# Reading a minibinder interface on a restriction endonuclease

The surface this binder covers has two main parts: an exposed β-strand, flanked by charged side chains, and a neighbouring helix that mixes aromatic and polar residues. It belongs to a restriction endonuclease from Bifidobacteriaceae, and the sequence shown may be one domain of the enzyme. The binder, 64 residues long, pairs its first strand with the target's strand and lays its own helix against the target's helix.

Target sequence: METTRIWDSRNSRHATIEHETLRPCPFCGGTPRIDDDVDDTTERYTVRCNCGGSMPGRYVPFDPSFQARVTCLYSAVERWNRRG

Starting binder sequence: NENPDDYLIRIFRTGGRMRLIVFRPEGSKRRAIAVVTVPLKEGDPVEDLIARLLRMAEEKLRAQ

A model of the two together, with the target as the first chain:
Amino acid sequence: METTRIWDSRNSRHATIEHETLRPCPFCGGTPRIDDDVDDTTERYTVRCNCGGSMPGRYVPFDPSFQARVTCLYSAVERWNRRG
Amino acid sequence: NENPDDYLIRIFRTGGRMRLIVFRPEGSKRRAIAVVTVPLKEGDPVEDLIARLLRMAEEKLRAQ
């Protein structure tokens, strides 16, 4: 299991999200990471490998809610692990 | 990355269901303070199940 820390501004606290360990990259066998991609409107999570492989989580544009960010993180992890 | 003020959230599939557990850290141990579960049904987007689980957990914690 791995953890990723997400700020929950509605409750003024961090939540630590415990999720499955990322499987090795299916293209190169390397160790992937979770990136938090930030734009003007939201924080998104993408599983990314240095070889160029990536799997973005599902997100709703312009929805900065805690639920949307947790959903994005978890879907990125699940989609990555299910493809390997 | 363990902060004493953090909640820990675990989301996982089990026995045809998806479960979310909220824990409060207590020293070297952790205490479950909310457990919510929804059935996995064919065709349900996982994102919708996670959003529902988070809402259910928030409502349960608020009621305490």
């Amino acid at each position: 299991m791995e953890t990723t820390r997400i700020w929950d501004s509605r409750n003024s606290r961090h939540a630590t999200i415990e999720h499955e360990t990322l499987r090795p990259c299916p293209f190169c066998g390397g160790t992937p990471r979770i990136d938090d991609d930030v734009d003007d409107t939201t924080e998104r999570y993408t599983v990314r490998c240095n070889c160029g492989g990536s799997m973005p989580g599902r997100y709703v544009p312009f929805d900065p809610s805690f639920q949307a960010r947790v959903t994005c993180l978890y879907s990125a992890v699940e989609r990555w692990n299910r493809r390997g | 990355n363990e902060n004493p003020d953090d909640y820990l959230i675990r989301i996982f599939r089990t026995g045809g269901r998806m479960r979310l557990i909220v824990f409060r850290p207590e020293g070297s141990k952790r205490r479950a303070i909310a457990v919510v579960t929804v059935p996995l049904k064919e065709g349900d987007p996982v994102e919708d199940l996670i959003a529902r689980l988070l809402r259910m957990a928030e409502e349960k914690l608020r009621a305490q």

Every structure and every binding outcome described here is computed rather than measured. Each mutant is built from, and compared with, the best design so far, which we call the reference. At first this is the starting binder.

## The paired strands and their charged surroundings

Mutant 1 changes isoleucine 9 to leucine, and the complex is predicted to hold about as well as before. In the binder's first strand, either residue makes backbone hydrogen bonds with target Thr16 and Glu18 and rests against target Ile17 and Phe66. The two side chains are hydrophobic isomers, so similar behaviour is reasonable. Binder Arg10 gains a contact with target Met1, but the reference stays as it is.

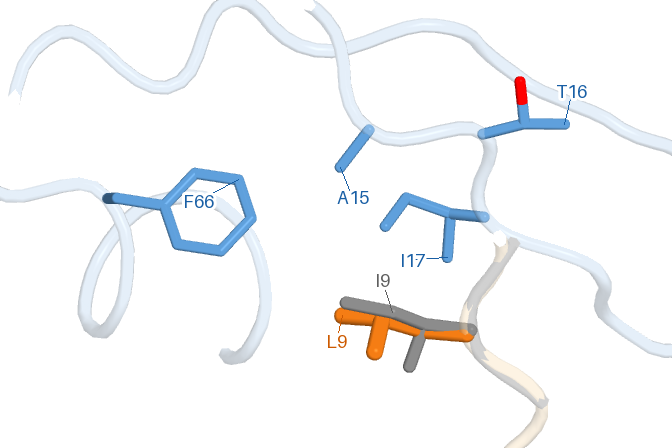
Isoleucine 9 to leucine, with the old side chain in gray, the new one in orange, and target Ala15, Thr16, Ile17 and Phe66 in blue. The close-ups each come from a single predicted structure, whose polar contacts are dashed; the text counts only contacts that most of the models share.

Mutant 2 tests arginine 24 to glutamate, and the predicted effect on binding is strongly favorable. Binder Arg24, in the second strand, has no lasting contact with the target, whereas Glu24 forms a salt bridge with target Arg13. Reversing the charge probably helps by giving that arginine an oppositely charged partner. Elsewhere, binder Asn3 and Tyr7 gain contacts with target Arg5 and Asp8, while binder Arg30 and Glu47 lose theirs with target Glu18 and Thr71. This mutant becomes the reference.

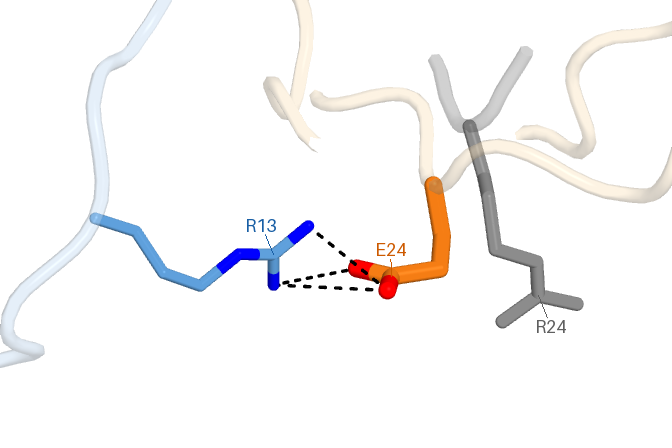
Arginine 24 to glutamate, shown with target Arg13.

Mutant 3, aspartate 5 to proline with arginine 13 to lysine, greatly weakens predicted binding. The proline preserves the binder loop's backbone hydrogen bond to target Arg13. The binder's own Arg13, however, forms a salt bridge with target Glu78, which the shorter lysine only grazes. Binder Asn3 also lets go of target Arg5, and binder Tyr7 of target Phe66. The lost bridge, a stiffened loop or both could be responsible, and neither edit is kept.

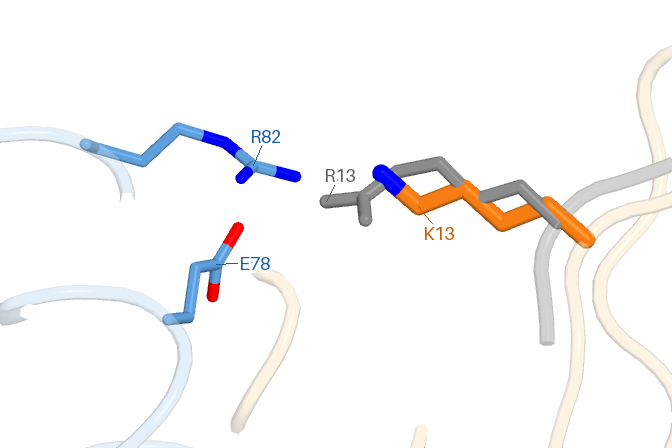
Binder arginine 13 to lysine, shown with target Glu78 and Arg82.

Mutant 4 carries tyrosine 7 to histidine and isoleucine 9 to methionine, and its modelled affinity sinks far below the reference. In the first strand, binder Tyr7 hydrogen-bonds to target Asp8 and lies against target Asp8, Arg13, Ala15 and Phe66, while its backbone pairs with target His14 and Thr16. His7 retains only the pairing with Thr16, and the salt bridge from binder Glu24 disappears too. Met9 keeps the isoleucine's contacts, which casts suspicion on the smaller ring without proving it responsible. Both edits are dropped.

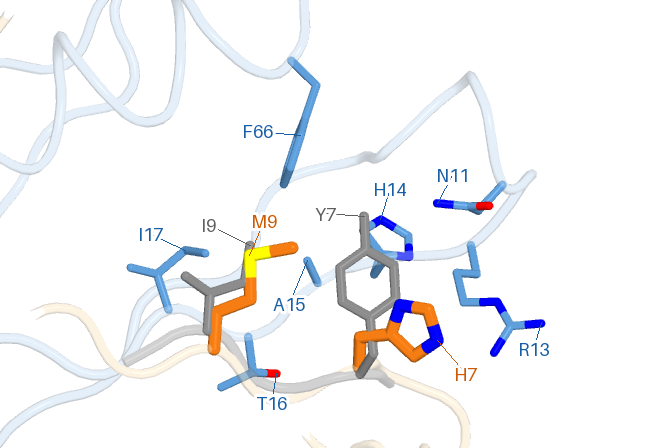
Tyrosine 7 to histidine and isoleucine 9 to methionine, beside target Asn11, Arg13 through Ile17, and Phe66.

Mutant 5 returns to isoleucine 9 to leucine, now alongside binder Glu24, and is expected to bind much like the reference. Leucine preserves the backbone pairing and the packing against target Ile17 and Phe66, and also reaches target Val70. An additional contact need not make a better design, and Ile9 stays in the reference.

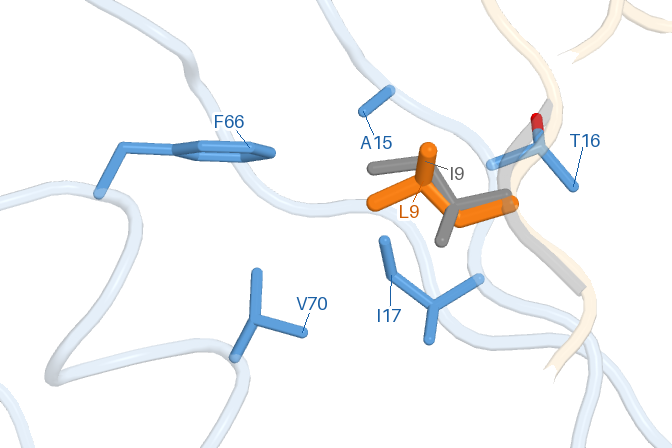
Isoleucine 9 to leucine, among target Ala15, Thr16, Ile17, Phe66 and Val70.

## The face of the target helix

With leucine 8 to glutamate and leucine 54 to lysine, in mutant 6, the predicted complex weakens sharply. In the reference, binder Leu8 rests on target Thr16, and Leu54, in the binder's helix, lies against target Gln67 and Val70. The mutant cannot be placed reliably on the target, so its contacts are unknown. Putting charges at packing sites may cost too much lost hydration, though the edits cannot be judged separately. Neither is kept.

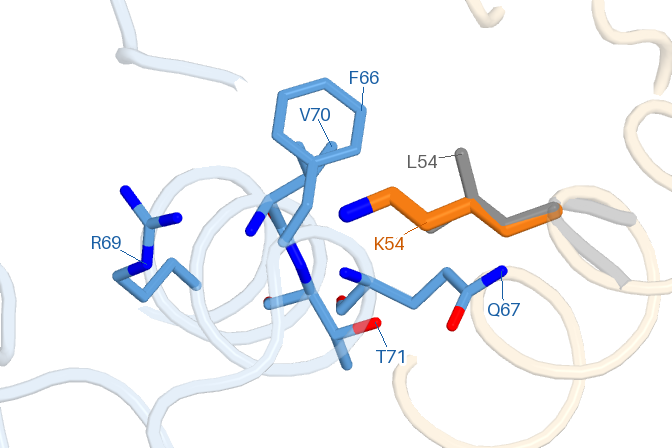
Leucine 54 to lysine, with the mutant laid onto the earlier design's pose beside target Phe66, Gln67, Arg69, Val70 and Thr71.

Mutant 7 tests leucine 54 to glutamine, and the prediction is favorable. Glutamine still lies against target Gln67 and Val70, and it adds hydrogen bonds to the backbone of Gln67 and to target Thr71. Binder Glu47 also regains contact with Thr71. The site seems to suit a neutral side chain whose methylene groups can pack while its amide finds polar partners. Gln54 is carried forward in the new reference.

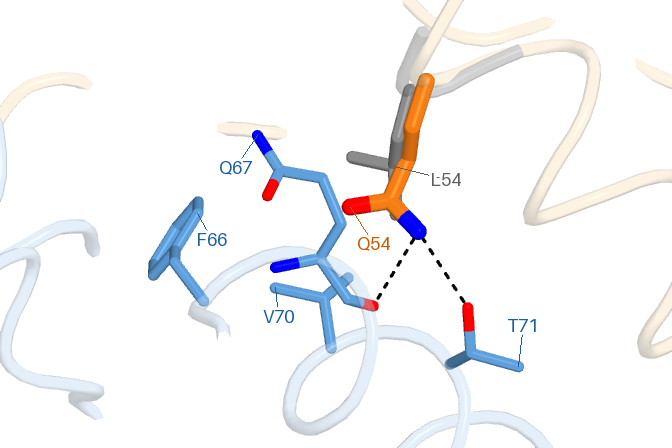
Leucine 54 to glutamine, shown with target Phe66, Gln67, Val70 and Thr71.

Mutant 8, isoleucine 11 to glutamine with proline 25 to arginine, weakens computed binding by a wide margin. Binder Ile11 sits against target Tyr74 and hydrogen-bonds to it through the backbone, while binder Pro25 just brushes target Arg13. No trustworthy arrangement emerges for the mutant. It may suffer from losing hydrophobic cover on the tyrosine, or from bringing one arginine near another. The reference is unchanged.

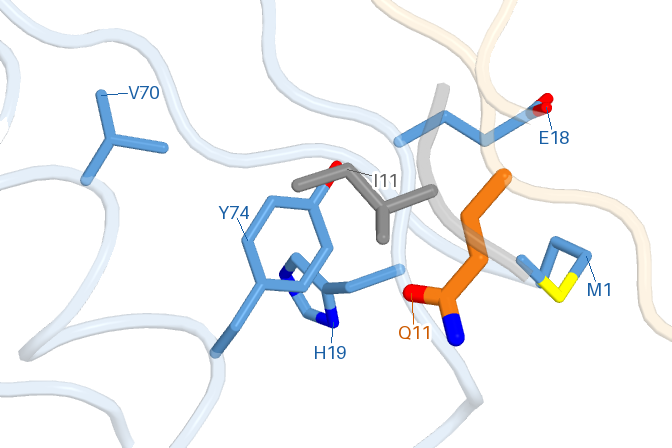
Isoleucine 11 to glutamine, shown with target Met1, Glu18, His19, Val70 and Tyr74.

Mutant 9 combines isoleucine 9 to leucine with glutamate 58 to isoleucine, and its predicted affinity rises above the reference. On the binder's helix, position 58 trades a salt bridge with target Arg10 for packing against target Gln67. Leu9 keeps its backbone pairing but loses contact with target Ile17 and Phe66. Binder Arg30 recovers its bridge to target Glu18, and binder Leu8 leaves target Thr16.

Because Leu9 alone is neutral in earlier backgrounds, Ile58 is the likelier source of the gain, although the edits may cooperate. An exposed salt bridge competes with water and can be worth less than nonpolar packing. Both edits enter the reference.

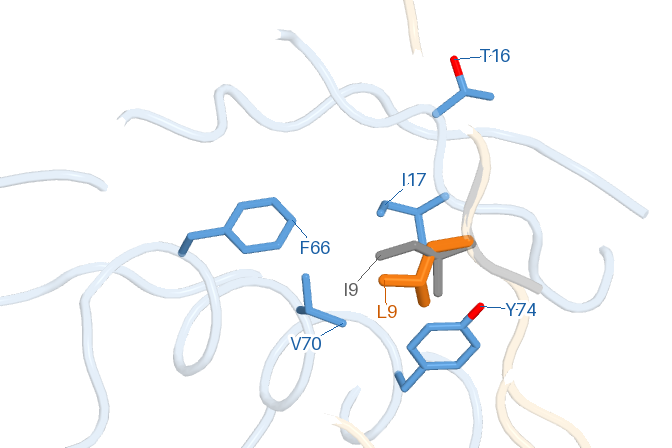
Isoleucine 9 to leucine, beside target Thr16, Ile17, Phe66, Val70 and Tyr74.

## Around the edges of the strand and helix

Mutant 10 has tyrosine 7 to lysine and isoleucine 58 to aspartate, and is predicted to bind far more loosely. Lys7 forms a salt bridge with target Asp8 but gives up the ring's packing against target Asp8 and Arg13, along with the backbone pairing to target His14. Asp58 hydrogen-bonds to target Gln67 instead of packing against it, and binder Arg30 loses its bridge. The new polar contacts apparently fail to repay these losses, and both edits are discarded.

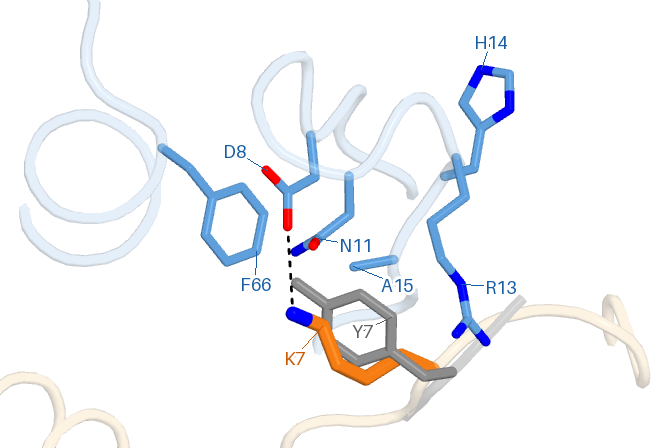
Tyrosine 7 to lysine, among target Asp8, Asn11, Arg13, His14, Ala15 and Phe66.

Owing to arginine 13 to methionine and arginine 30 to alanine, the modelled complex of mutant 11 weakens greatly. These binder arginines form salt bridges with target Glu78 and Glu18 respectively, and neither replacement holds any steady contact. Removing binder Arg13 also removes a like charge near target Arg82, but any relief seems outweighed by the combined loss of attraction. Both arginines stay.

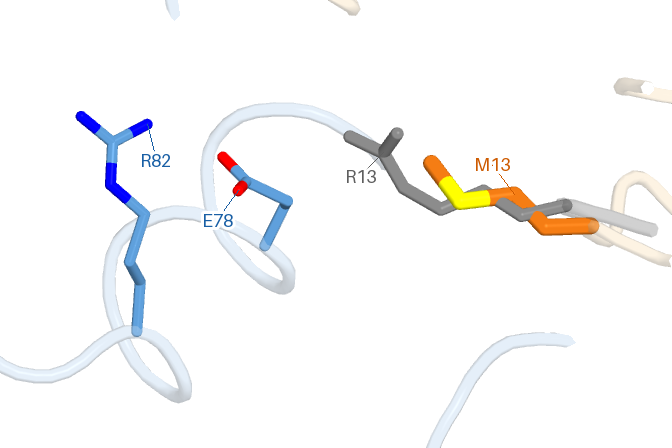
Binder arginine 13 to methionine, shown with target Glu78 and Arg82.

Mutant 12 tests asparagine 3 to isoleucine with alanine 51 to valine, and the computed effect is unfavorable. In the binder's opening loop, Ile3 loses the asparagine's contact with target Arg5. In its helix, the bulkier Val51 meets target Thr71 where alanine meets target Val60. Either change could matter, as could valine's lower preference for helices. Neither edit is carried forward.

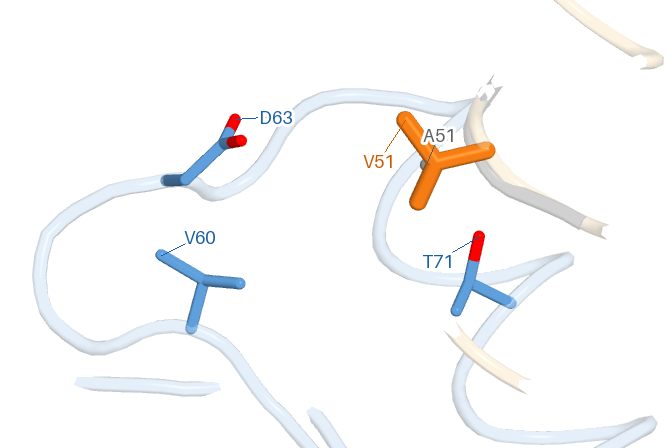
Alanine 51 to valine, shown with target Val60, Asp63 and Thr71.

## The binder's opening loop and first strand

Mutant 13, aspartate 6 to asparagine, greatly weakens predicted binding. Binder Asp6 forms a salt bridge with target Arg5, hydrogen-bonds to target Thr16 and leans on target His14. Asn6 retains only the His14 contact, and binder Asn3, Tyr7 and Arg30 lose contacts as well. Since asparagine is nearly the same size and shape, the negative charge is probably what anchors this loop. Asp6 remains.

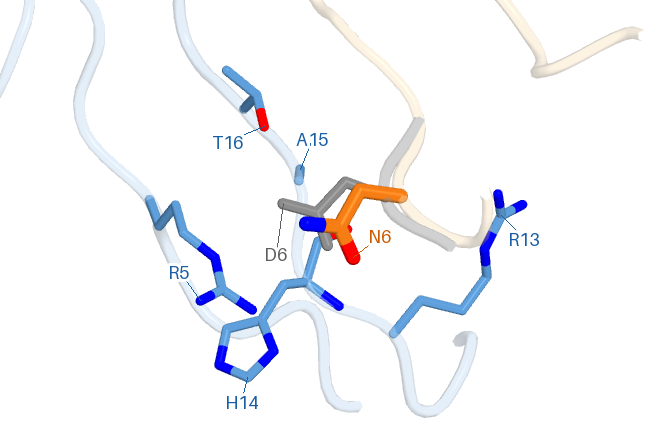
Aspartate 6 to asparagine, beside target Arg5 and Arg13 through Thr16.

Mutant 14 carries tyrosine 7 to lysine and proline 25 to aspartate, and its expected affinity falls far below the reference. The edits remove the ring that lies against target Asp8, Arg13 and Ala15, together with a proline that lightly touches that arginine and may steady the binder's second strand. The mutant's placement is too uncertain for new contacts to explain the result. Both edits are set aside.

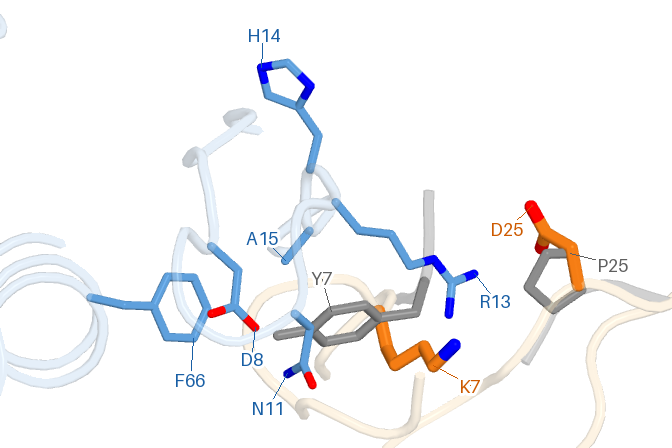
Tyrosine 7 to lysine and proline 25 to aspartate, laid onto the earlier design's pose near target Asp8, Asn11, Arg13, His14, Ala15 and Phe66.

As for mutant 15, glutamate 2 to leucine, the binder is predicted to hold the target more loosely. Neither residue makes a persistent contact from this position near the binder's amino terminus, and binder Asp6 even gains a backbone hydrogen bond to target Arg13. The contacts do not explain the decline. The reference keeps Glu2.

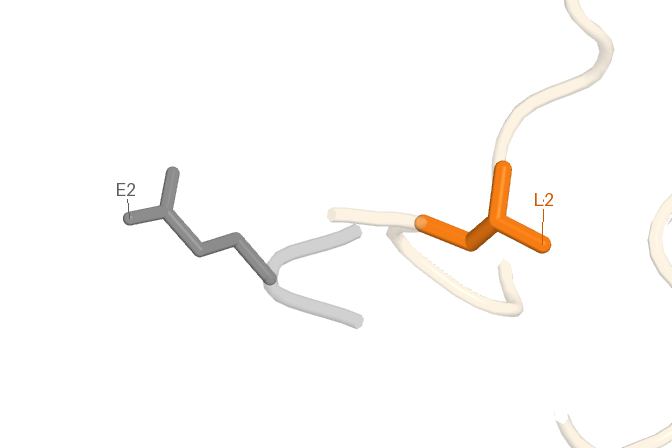
Glutamate 2 to leucine, with the old binder laid onto the new pose and no target residue close enough to draw.

With tyrosine 7 to isoleucine, in mutant 16, the computed complex weakens. Ile7 still touches target Arg13 and pairs with the backbone of target Thr16, but it loses the tyrosine's contacts with target Asp8, His14 and Ala15. Neighbouring binder residues gain some packing, while binder Asp5 and Arg30 lose polar contacts. This single edit suggests that hydrophobicity alone cannot replace a broad ring tipped with a hydroxyl. Tyr7 stays.

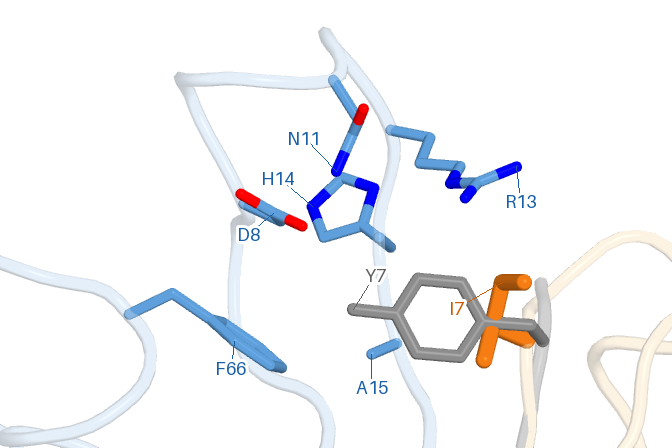
Tyrosine 7 to isoleucine, among target Asp8, Asn11, Arg13, His14, Ala15 and Phe66.

Mutant 17 tests leucine 9 to histidine with isoleucine 11 to phenylalanine, and the prediction is strongly unfavorable. In the reference, binder Leu9 pairs with target Thr16 and Glu18, and binder Ile11 lies against target Tyr74. The mutant has no dependable bound position. Rigid rings may fit poorly where the strand meets the target's helix, but the blame cannot be divided. Neither edit is kept.

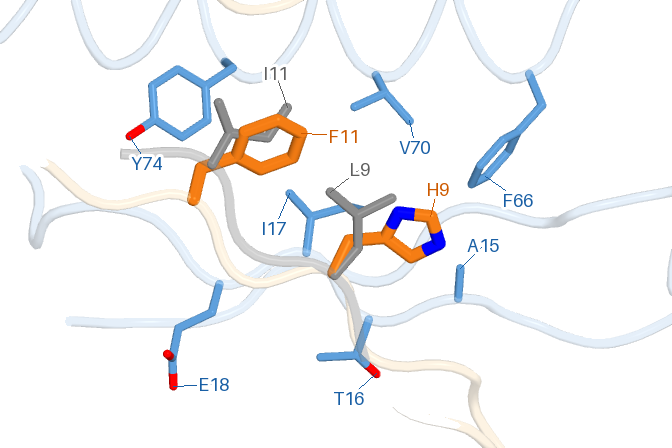
Leucine 9 to histidine and isoleucine 11 to phenylalanine, beside target Ala15 through Glu18, Phe66, Val70 and Tyr74.

Mutant 18, aspartate 6 to glutamine, sharply weakens modelled binding. In place of the aspartate's salt bridge and hydrogen bond, Gln6 makes only glancing contact with target Arg5, Arg13, His14 and Thr16. Binder Asn3 also parts from target Arg5. A longer neutral amide thus fares poorly too, supporting the inference that this position needs its charge. The reference stands.

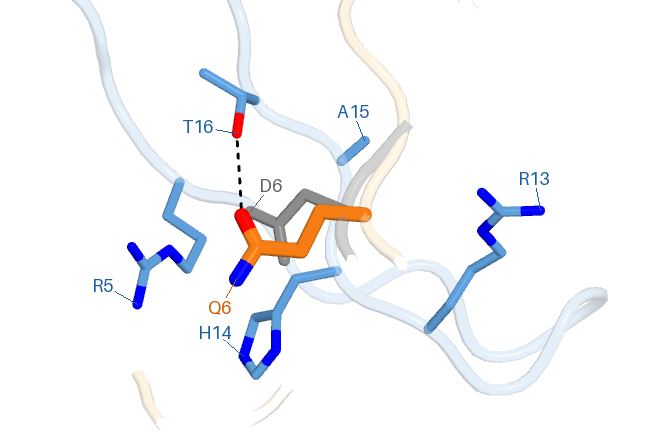
Aspartate 6 to glutamine, beside target Arg5 and Arg13 through Thr16.

## The amino-terminal part of the binder's helix

Mutant 19 carries glutamate 47 to glutamine, and its predicted affinity drops below the reference. Binder Glu47 fits against target Arg58, Tyr59, Thr71 and Ser75 and hydrogen-bonds to the serine, whereas Gln47 touches only Arg58. The carboxylate is a stronger hydrogen-bond acceptor and may also benefit from the nearby arginine, although no salt bridge is seen. The edit is not kept.

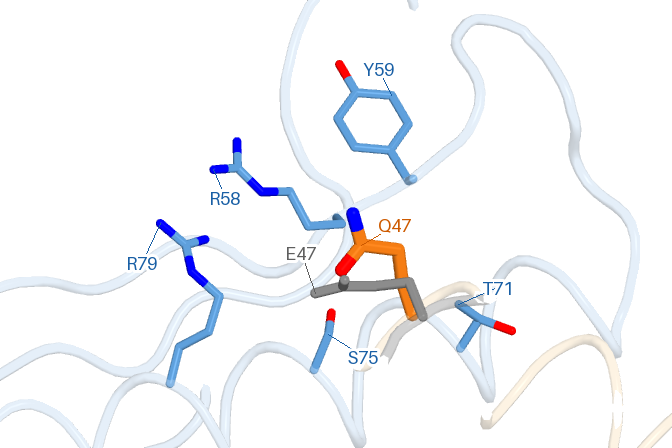
Glutamate 47 to glutamine, among target Arg58, Tyr59, Thr71, Ser75 and Arg79.

## The whole interface

The best design overall is mutant 9, which differs from the start by isoleucine 9 to leucine, arginine 24 to glutamate, leucine 54 to glutamine and glutamate 58 to isoleucine. It is predicted to bind far better than the starting binder, and its interface is modelled with confidence.

Final binder sequence: NENPDDYLLRIFRTGGRMRLIVFEPEGSKRRAIAVVTVPLKEGDPVEDLIARLQRMAIEKLRAQ

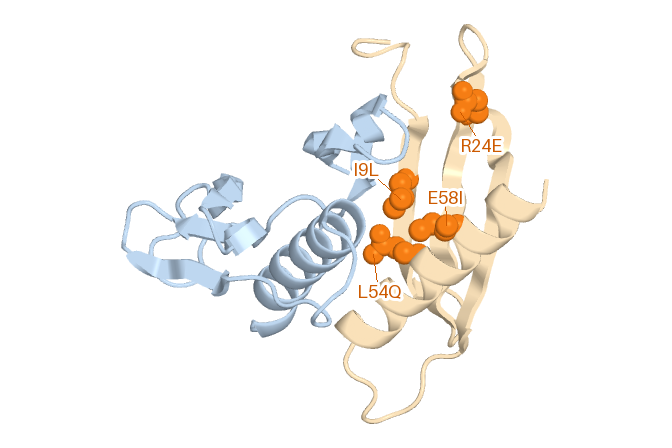
The whole final complex, with the target in pale blue, the binder in pale orange and the side chains that differ from the start as orange spheres.

The predictions favor a binder whose first strand pairs with the backbone of target His14, Thr16 and Glu18. Along that binder strand they prefer tyrosine at position 7 and accept either isoleucine or leucine at 9. Binder Ile11 covers target Tyr74, though its replacements are tested only in paired edits.

Around the strand, they favor complementary charges. The clearest cases are binder Asp6 facing target Arg5 and binder Glu24 facing target Arg13. Paired edits also support keeping binder Arg13 and Arg30 opposite target Glu78 and Glu18. On the binder's helix, the preferred residues are glutamate at 47, reaching target Ser75, glutamine at 54, both packing and hydrogen-bonding, and probably a nonpolar side chain at 58, against target Gln67.

The predictions argue against neutralizing binder Asp6 or Glu47 and against replacing the ring of binder Tyr7. More tentatively, since the edits come in pairs, they discourage charges at binder positions 8 and 54 and rings at 9 and 11.